The target is a putative exported protein from Bordetella, possibly a single domain of it: MRADRHAWLLAACLAPALAAAGPLRVENRLAECVRVQPGLRSVEHNVVLQRFDLTVVRPIGDCGCKSALVAYQASVVREDGTRGASQSGVFGAMRSGPRILPLASDAALLGERPVALGLGCAPAD

The starting design was a 67-residue minibinder: EFLSKEEAREILKDMSGEQAEKALRAYDSNNNYHKKKNGKGISEQELLVFIRMIKESDDDEYVFFFQ

Predicted starting complex, target first:
């Protein structure tokens, strides 16, 4: 009886299911202009979503970008050190605020493996 | 299984005009990409994920392609 009550309290702390246990390795090529603070990761309809807070310190044009768009590339890091691309896209970096990005369109592709999230300038089109 | 544009508009009918416009642009981009790539489209579930992303992001220029 006593152990069950303590287990319930610990289980309540673990009850909110966070998606995908793998570590996130942020590779920010624009670190002098933007900073990211990773937040919660979730799975919705088998899509892995990563939240982060974006802080715009300086316009990314000061870091060599030709637009206000940041490109991201999520890659799974395999056990042999090779990488597999899983998801990519662009997001706006004109102002600070929350962002949410898909890391994968199939949660099984990530499993518990590390994910590398690369940030850089978007193509100027 | 895959949404037509008219079915996508119906799902979005109660959203604000700005959010609905963003969601339709994302639907069009992804739907066209997948039709060219593999003859597929965008499901209702995928559109609902994109709606979640639009509502939780403070971003006016948001482009991605589901893989």
């Amino acid at each position: 009886m006593r152990a069950d009550r303590h287990a319930w309290l610990l289980a309540a702390c673990l009850a909110p299911a966070l998606a995908a246990a793998g570590p996130l390795r942020v590779e920010n090529r624009l670190a002098e202009c933007v900073r990211v603070q990773p937040g919660l990761r979730s799975v919705e309809h088998n899509v892995v979503l990563q939240r982060f807070d974006l802080t715009v310190v300086r316009p990314i044009g000061d870091c060599g970008c030709k637009s206000a768009l940041v490109a991201y590339q999520a890659s799974v890091v395999r056990e042999d050190g090779t990488r597999g691309a899983s998801q990519s896209g662009v997001f706006g970096a004109m102002r600070s605020g929350p962002r949410i990005l898909p890391l994968a369109s199939d949660a099984a592709l990530l499993g518990e493996r590390p994910v590398a999230l690369g940030l850089g300038c978007a193509p100027a089109d | 299984e895959f949404l037509s544009k008219e079915e996508a508009r119906e799902i979005l009918k109660d959203m604000s005009g700005e959010q609905a416009e963003k969601a339709l642009r994302a639907y069009d981009s992804n739907n066209n990409y997948h039709k060219k790539k593999n003859g597929k489209g965008i499901s209702e579930q995928e559109l609902l994920v994109f709606i979640r992303m639009i509502k939780e992001s403070d971003d006016d220029e948001y482009v991605f392609f589901f893989q």

The site lay mostly on the target's β-strands. The binder's third helix rested on a nonpolar patch formed by target V47, L49, I100 and P102, bordered by target E44, H45 and R51. After the helix, the binder's tail ran as a long loop past target P98 and along the strand from Q87 to G92. All structures and binding effects described here were computed, and none was measured.

## Round 1: Q45→P

Binder Q45, in the third helix, leaned against target H45. Replacing it with proline left predicted binding essentially unchanged. Proline touched the same histidine, suggesting that this contact did not need glutamine's amide in the starting pose. The starting design remained the current lead.

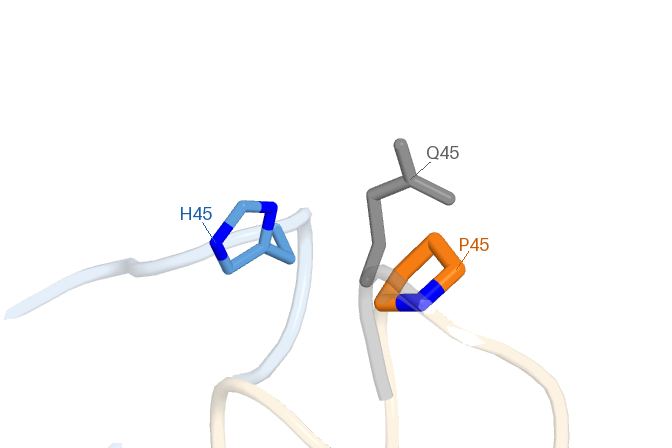
Q45→P beside target H45, with the old side chain in gray, the new one in orange and the target in blue. The close-ups each come from a single predicted structure, whose polar contacts are dashed; the discussion ignores those that don't recur across predictions.

## Round 2: V49→Y

One helical turn along, binder V49 sat among target H45, V47 and L49. Tyrosine here was predicted to impair binding and was dropped. The variant could not be placed reliably on the target, so its contacts are unknown. The ring may have been too large for the space valine filled.

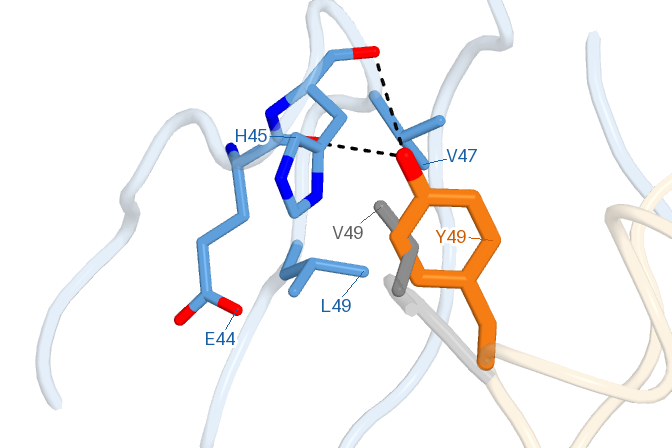
V49→Y with target E44, H45, V47 and L49.

## Round 3: E61→F

In the binder's tail, E61 only grazed target L69, F91 and G92. Phenylalanine made no appreciable difference to predicted binding and was not kept. Its ring settled on target L69, but binder V49 lost target H45 and L49, and binder Q45 moved from target H45 to V47. The gains and losses may have cancelled.

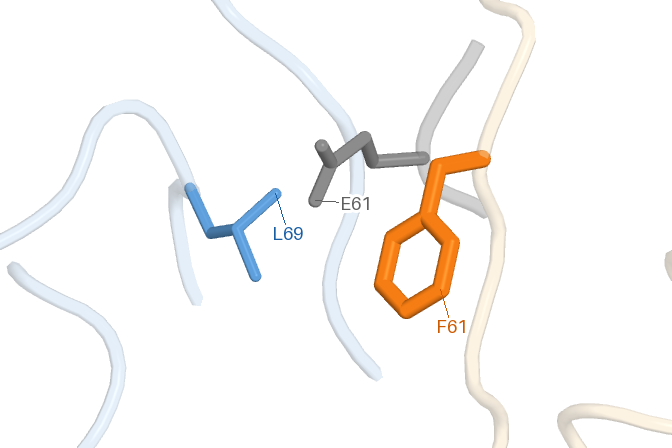
E61→F next to target L69.

## Round 4: M53→I

Binder M53 reached from the helix to target I100 and P102. Isoleucine was predicted to improve binding, and this variant became the current lead.

I53 kept both contacts and added target L49, so a compact, branched side chain probably suited the nonpolar patch better than flexible methionine. Elsewhere, binder N30 gained hydrogen bonds to target Q87 and S105, and binder H34 to S105. Some helix contacts lapsed, including the salt bridge from binder E56 to target R51.

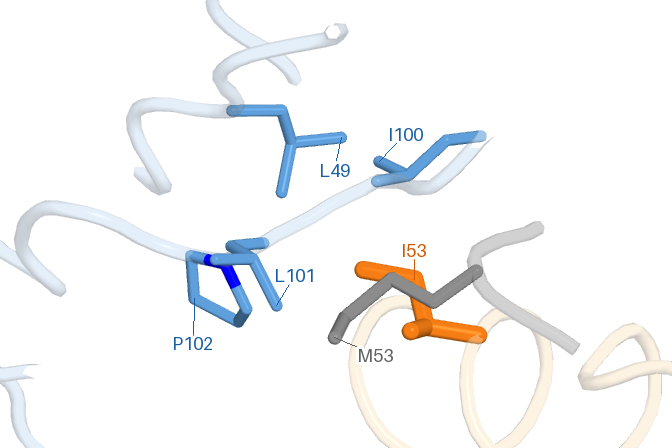
M53→I among target L49, I100, L101 and P102.

## Round 5: Q45→P/F65→D

Binder Q45 rested on target H45, while binder F65, near the tail's end, skimmed target Q87, S88 and G89. Together, the two changes were predicted to impair binding, and the current lead stood.

P45 stayed on the histidine, and D65 formed backbone hydrogen bonds with target Q87 and S88, while binder N30 lost its bond to Q87. This round alone could not assign the cost to either change.

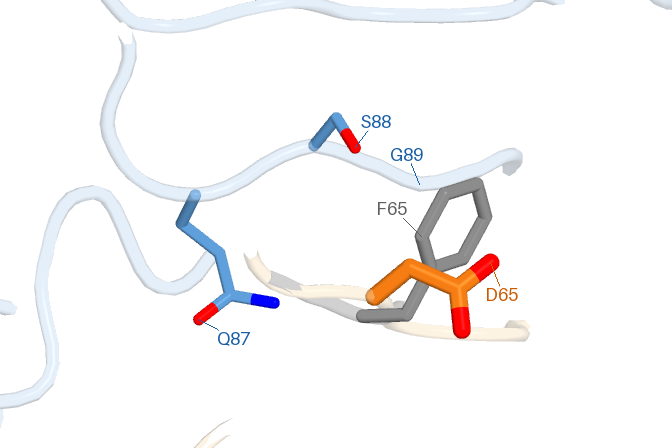
F65→D along target Q87, S88 and G89.

## Round 6: V63→K

Binder V63 shared a backbone hydrogen bond with target V90. With lysine in its place, predicted binding was impaired, so valine stayed. The backbone bond survived, but the pose shifted and binder N30 and H34 lost their hydrogen bonds to the target. Valine favors an extended backbone and may have held this stretch in shape better.

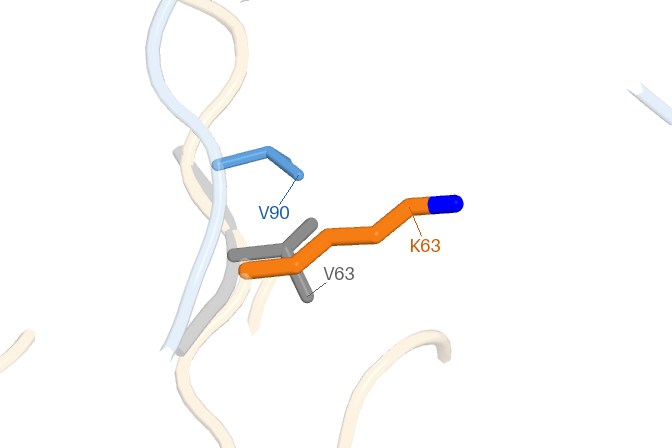
V63→K opposite target V90.

## Round 7: R52→V/F65→D

In the helix, binder R52 formed a salt bridge with target E44, and in the tail F65 still lay loosely beside target Q87 to G89. The pair was predicted to improve binding, and both changes joined I53 in the current lead.

V52 nestled against target E44 and L49, while D65 hydrogen-bonded through its backbone to target Q87 and S88. The pose shifted, giving up the bonds from binder N30 and H34 but bringing binder L48 onto target H45. Binder Q45 gained a hydrogen bond to that histidine's backbone and a contact with target V47. A shorter residue at 52 may have let the helix sit closer, though valine was never tested alone.

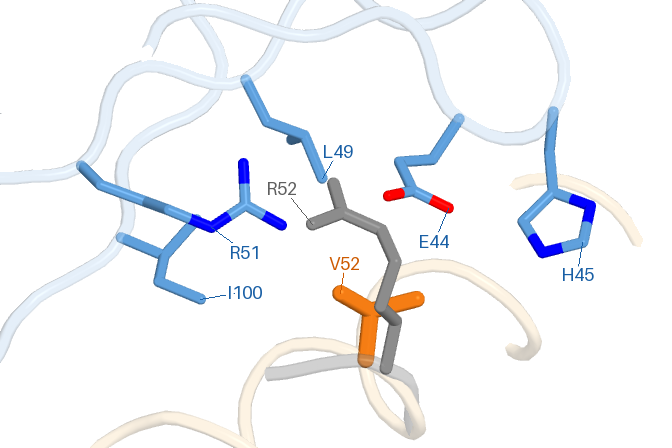
R52→V near target E44, L49 and R51, with the old binder laid onto the new pose.

## Round 8: Q45→L

Binder Q45 now touched target H45 and V47 and hydrogen-bonded to the H45 backbone. Leucine was predicted to impair binding and was set aside. It made only glancing contact with the histidine, and its side chain cannot form hydrogen bonds. The amide had seemed dispensable in round 1, but probably mattered once the new pose gave it a partner.

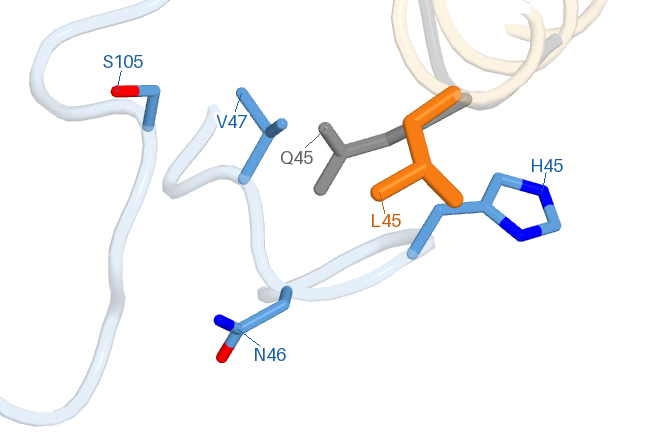
Q45→L beside target H45, N46, V47 and S105.

## Round 9: F64→S

The ring of binder F64 lay against target Y72, L101 and P102. Cutting it back to serine was predicted to impair binding severely, and the change was rejected. The binder adopted a different pose, with the S64 backbone bonded to target R95. The ring had probably been anchoring the tail, a job too big for a small polar residue.

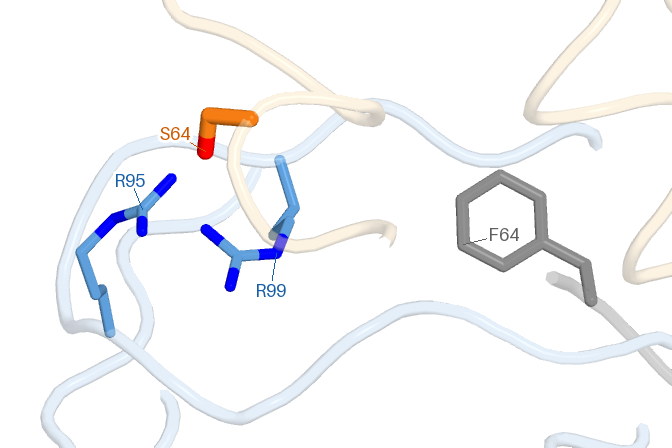
F64→S with target R95 and R99, the old binder laid onto the new pose.

## Round 10: D65→F

Binder D65 made backbone hydrogen bonds to target Q87 and S88. Restoring the original phenylalanine impaired predicted binding, so aspartate was retained.

F65 lost those bonds and hardly met the strand, and binder V52 lost target L49. This reversal isolated one half of round 7 and showed that D65 contributed in this design. Because the bonds came from its backbone, aspartate probably helped by letting the tail lie close to the strand.

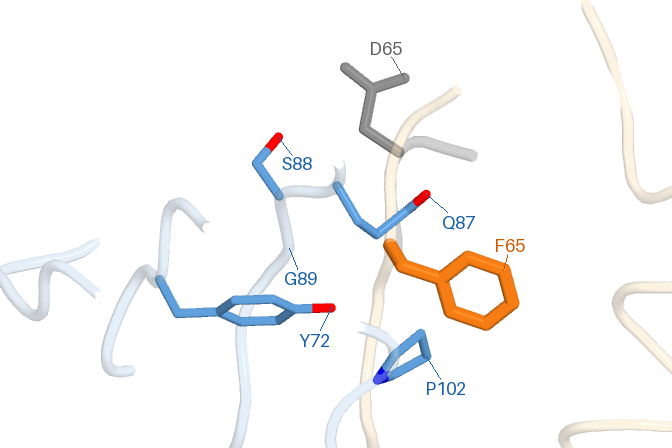
D65→F near target Y72, Q87, S88, G89 and P102.

## Round 11: E61→L

In the current lead, binder E61 touched target L69 and paired its backbone with target G92. The change to leucine was predicted to impair binding and went no further.

L61 kept the backbone bond but leaned on target G92 instead of L69. Binder S57 lost target R99 and I100, though other contacts appeared elsewhere. These mixed shifts offer no clear cause, but as in round 3, a nonpolar residue here brought no benefit.

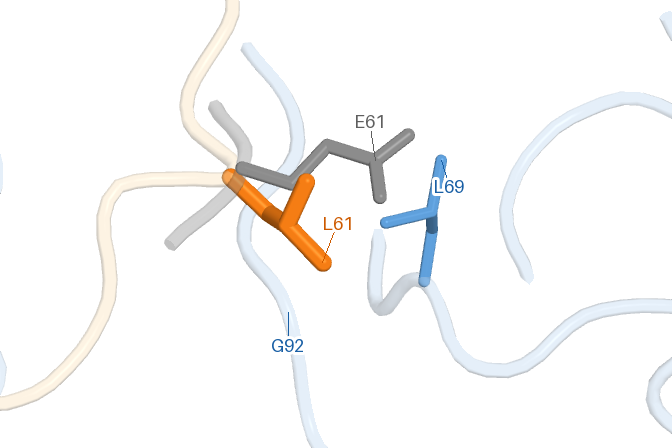
E61→L with target L69 and G92.

## Round 12: E56→R/V63→A

Binder E56, at the helix's end, formed a salt bridge with target R51 and touched target I100. Binder V63 was backbone-bonded to target V90. A large impairment of binding was predicted for the pair, and neither change was kept.

R56 still touched target I100 but bridged to target E44 instead, and A63 kept its backbone bond. Binder V52 and S57 both lost packing. Placing a positive charge near target R51 is a plausible cause, although alanine may also have loosened the tail.

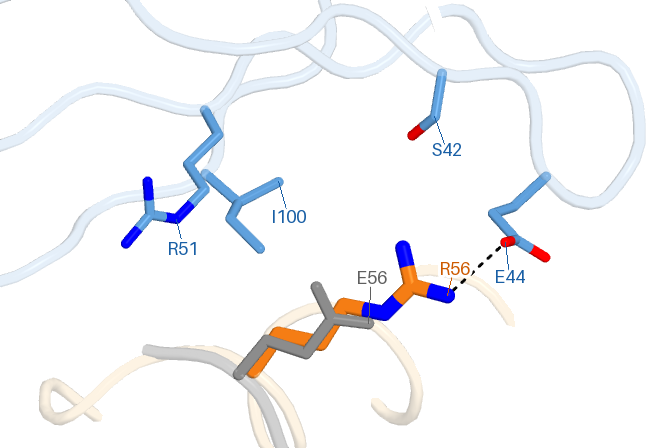
E56→R among target S42, E44, R51 and I100.

## Round 13: V52→N/Y62→I

Binder V52 sat on target E44 and L49, whereas binder Y62 only brushed target V90 and F91. This combination was predicted to impair binding sharply and was discarded.

I62 made contact with target F91, but N52 scarcely reached the target, and binder D60 lost its salt bridge to target R95. A polar amide is probably a poor partner for target L49, though the two changes cannot be separated.

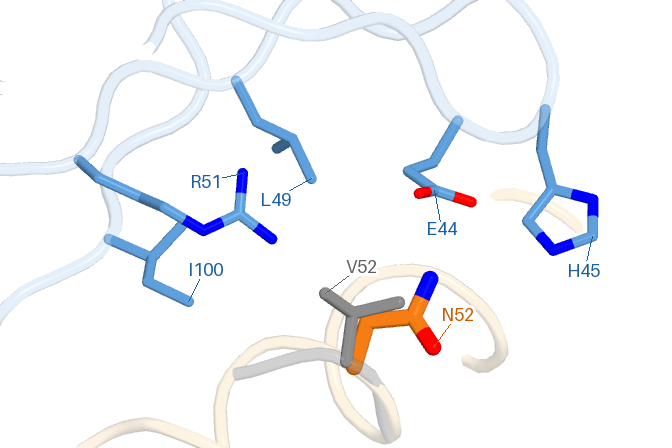
V52→N near target E44, H45, L49, R51 and I100.

## Round 14: F64→Y

This change added one hydroxyl to binder F64, which contacted target Y72, L101 and P102. It was predicted to impair binding, so phenylalanine remained.

Y64 held on to target Y72 and P102 and gained a hydrogen bond to the backbone of target I100, but no longer packed against L101. Burying a hydroxyl means stripping water from it, and the new bond may not have repaid that cost.

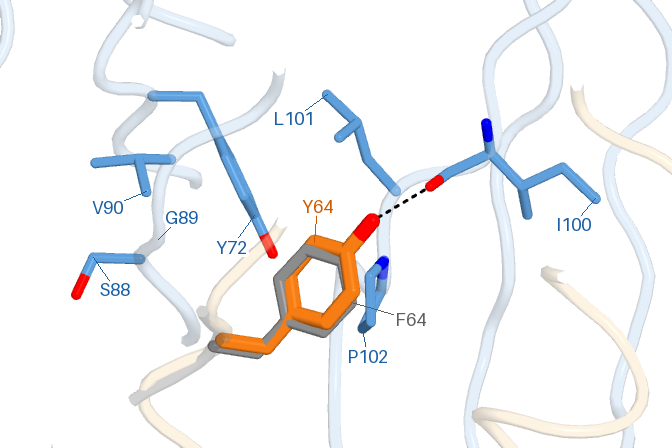
F64→Y with target residues including Y72, I100, L101 and P102.

## Round 15: I53→Y/E56→R

Binder I53 and E56 both touched target I100, with E56 also paired to target R51. Changing both greatly impaired predicted binding, and the current lead was unchanged. No dependable pose emerged, so contacts cannot explain the result. Crowding by tyrosine and repulsion between arginines are both possible, and the latter would agree with round 12.

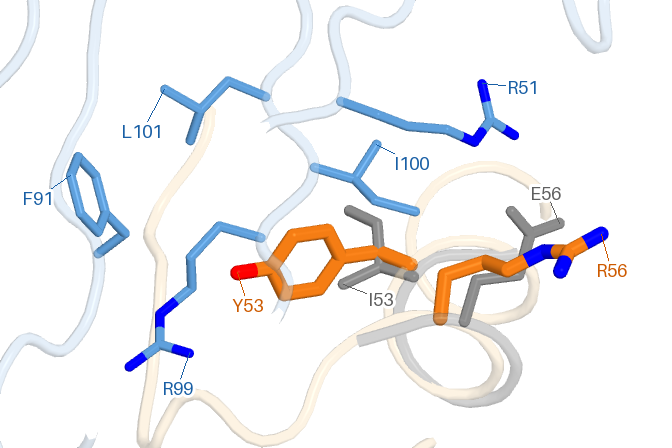
I53→Y/E56→R near target R51, F91, R99, I100 and L101, with the variant laid onto the earlier design's pose.

## Round 16: E61→W/F64→N

Binder E61 met target L69 and G92, and binder F64 lay on target Y72, L101 and P102. The double change was predicted to impair binding heavily and was not carried forward.

W61 spread over target L69 and V90. N64 hydrogen-bonded to target Y72 and touched P102, but lost L101. Removing the ring at 64 is the likelier cause given round 9, although tryptophan may have contributed.

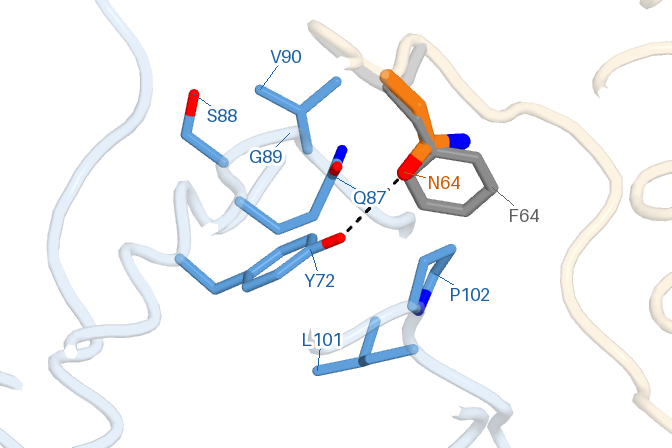
F64→N with target residues including Y72, L101 and P102.

## Round 17: S57→V

Just past the helix, binder S57 lay against target R99 and I100. Valine was predicted to improve binding substantially, and the variant took over as the current lead.

V57 kept both neighbors and added target P98, while binder D59 gained packing on target G92. Binder D58 gave up its contacts with target R95 and P98, including two hydrogen bonds. Valine's methyl groups probably covered the nonpolar surface of this strand well enough to outweigh that loss.

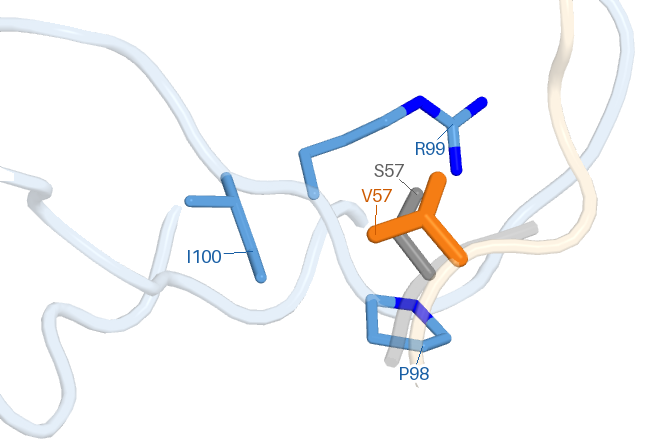
S57→V against target P98, R99 and I100.

## Round 18: V49→A/E61→P

Binder V49 rested on target V47 and L49, while binder E61 now had only faint contact with target L69 and V90 to G92. Predicted binding was badly impaired by these changes, and both were dropped.

The binder took a different pose, with A49 on target V47 and P102 and P61 just reaching target R95. Alanine may have underfilled the patch, or proline may have bent the tail off its path.

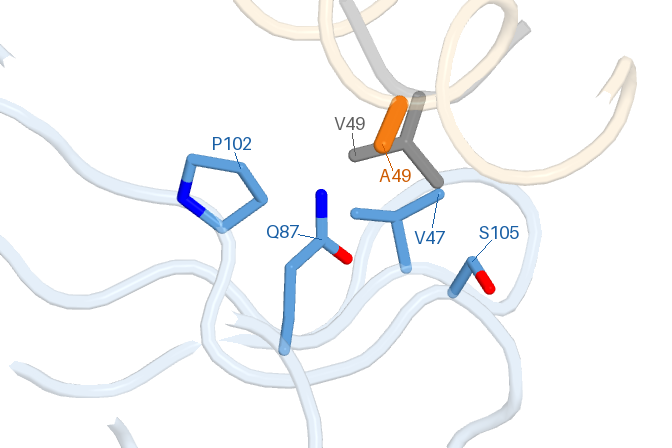
V49→A with target V47, Q87, P102 and S105, the old binder laid onto the new pose.

## Round 19: D58→P

Binder D58, early in the tail, no longer had a consistent contact with the target. Proline there was predicted to impair binding strongly and was rejected.

P58 found no stable partner either, but neighboring D59 lost its hydrogen bond and packing with target G92, and binder V49 lost target L49. New polar contacts elsewhere did not compensate. Proline's restricted backbone probably distorted the link between helix and tail.

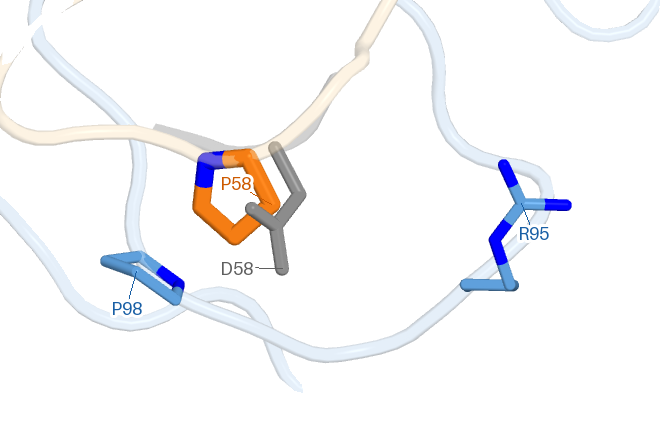
D58→P near target R95 and P98.

## What this target wants

The best design came from round 17. It carried R52→V/M53→I/S57→V/F65→D, had a confidently modelled interface and was predicted to improve binding greatly over the start.

Its sequence was: EFLSKEEAREILKDMSGEQAEKALRAYDSNNNYHKKKNGKGISEQELLVFIVIIKEVDDDEYVFDFQ

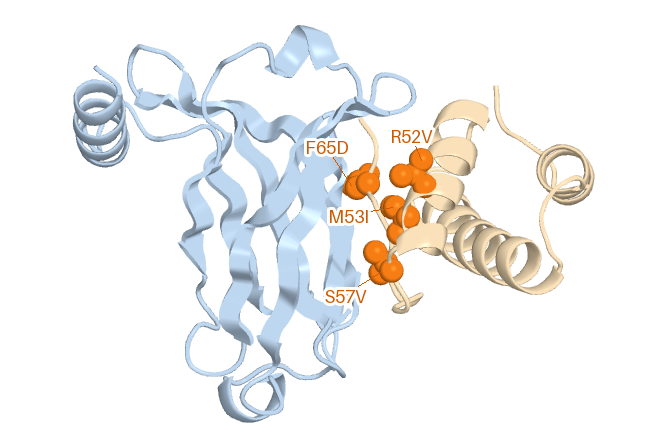
The final complex, with the target in pale blue, the binder in pale orange and the side chains that differ from the start as orange spheres.

The predictions favor compact, branched, nonpolar side chains at binder positions 49, 52, 53 and 57, covering target V47, L49 and P98 to I100. Around that patch, they favor glutamine at binder 45 to bond with the backbone of target H45, and glutamate at binder 56 to pair with target R51.

In the binder's tail, they favor phenylalanine at 64 against target Y72, L101 and P102, where even tyrosine fell short. On either side, valine at 63 and aspartate at 65 suit backbone pairing with target V90 and S88.

On the binder, the predictions argue against tyrosine at 49, lysine at 63, small polar residues at 64 and proline at 58, and they give no reward for nonpolar bulk at 61. Alanine at 49, asparagine at 52, tyrosine at 53 and arginine at 56 also look best avoided, though each was tried only alongside another change.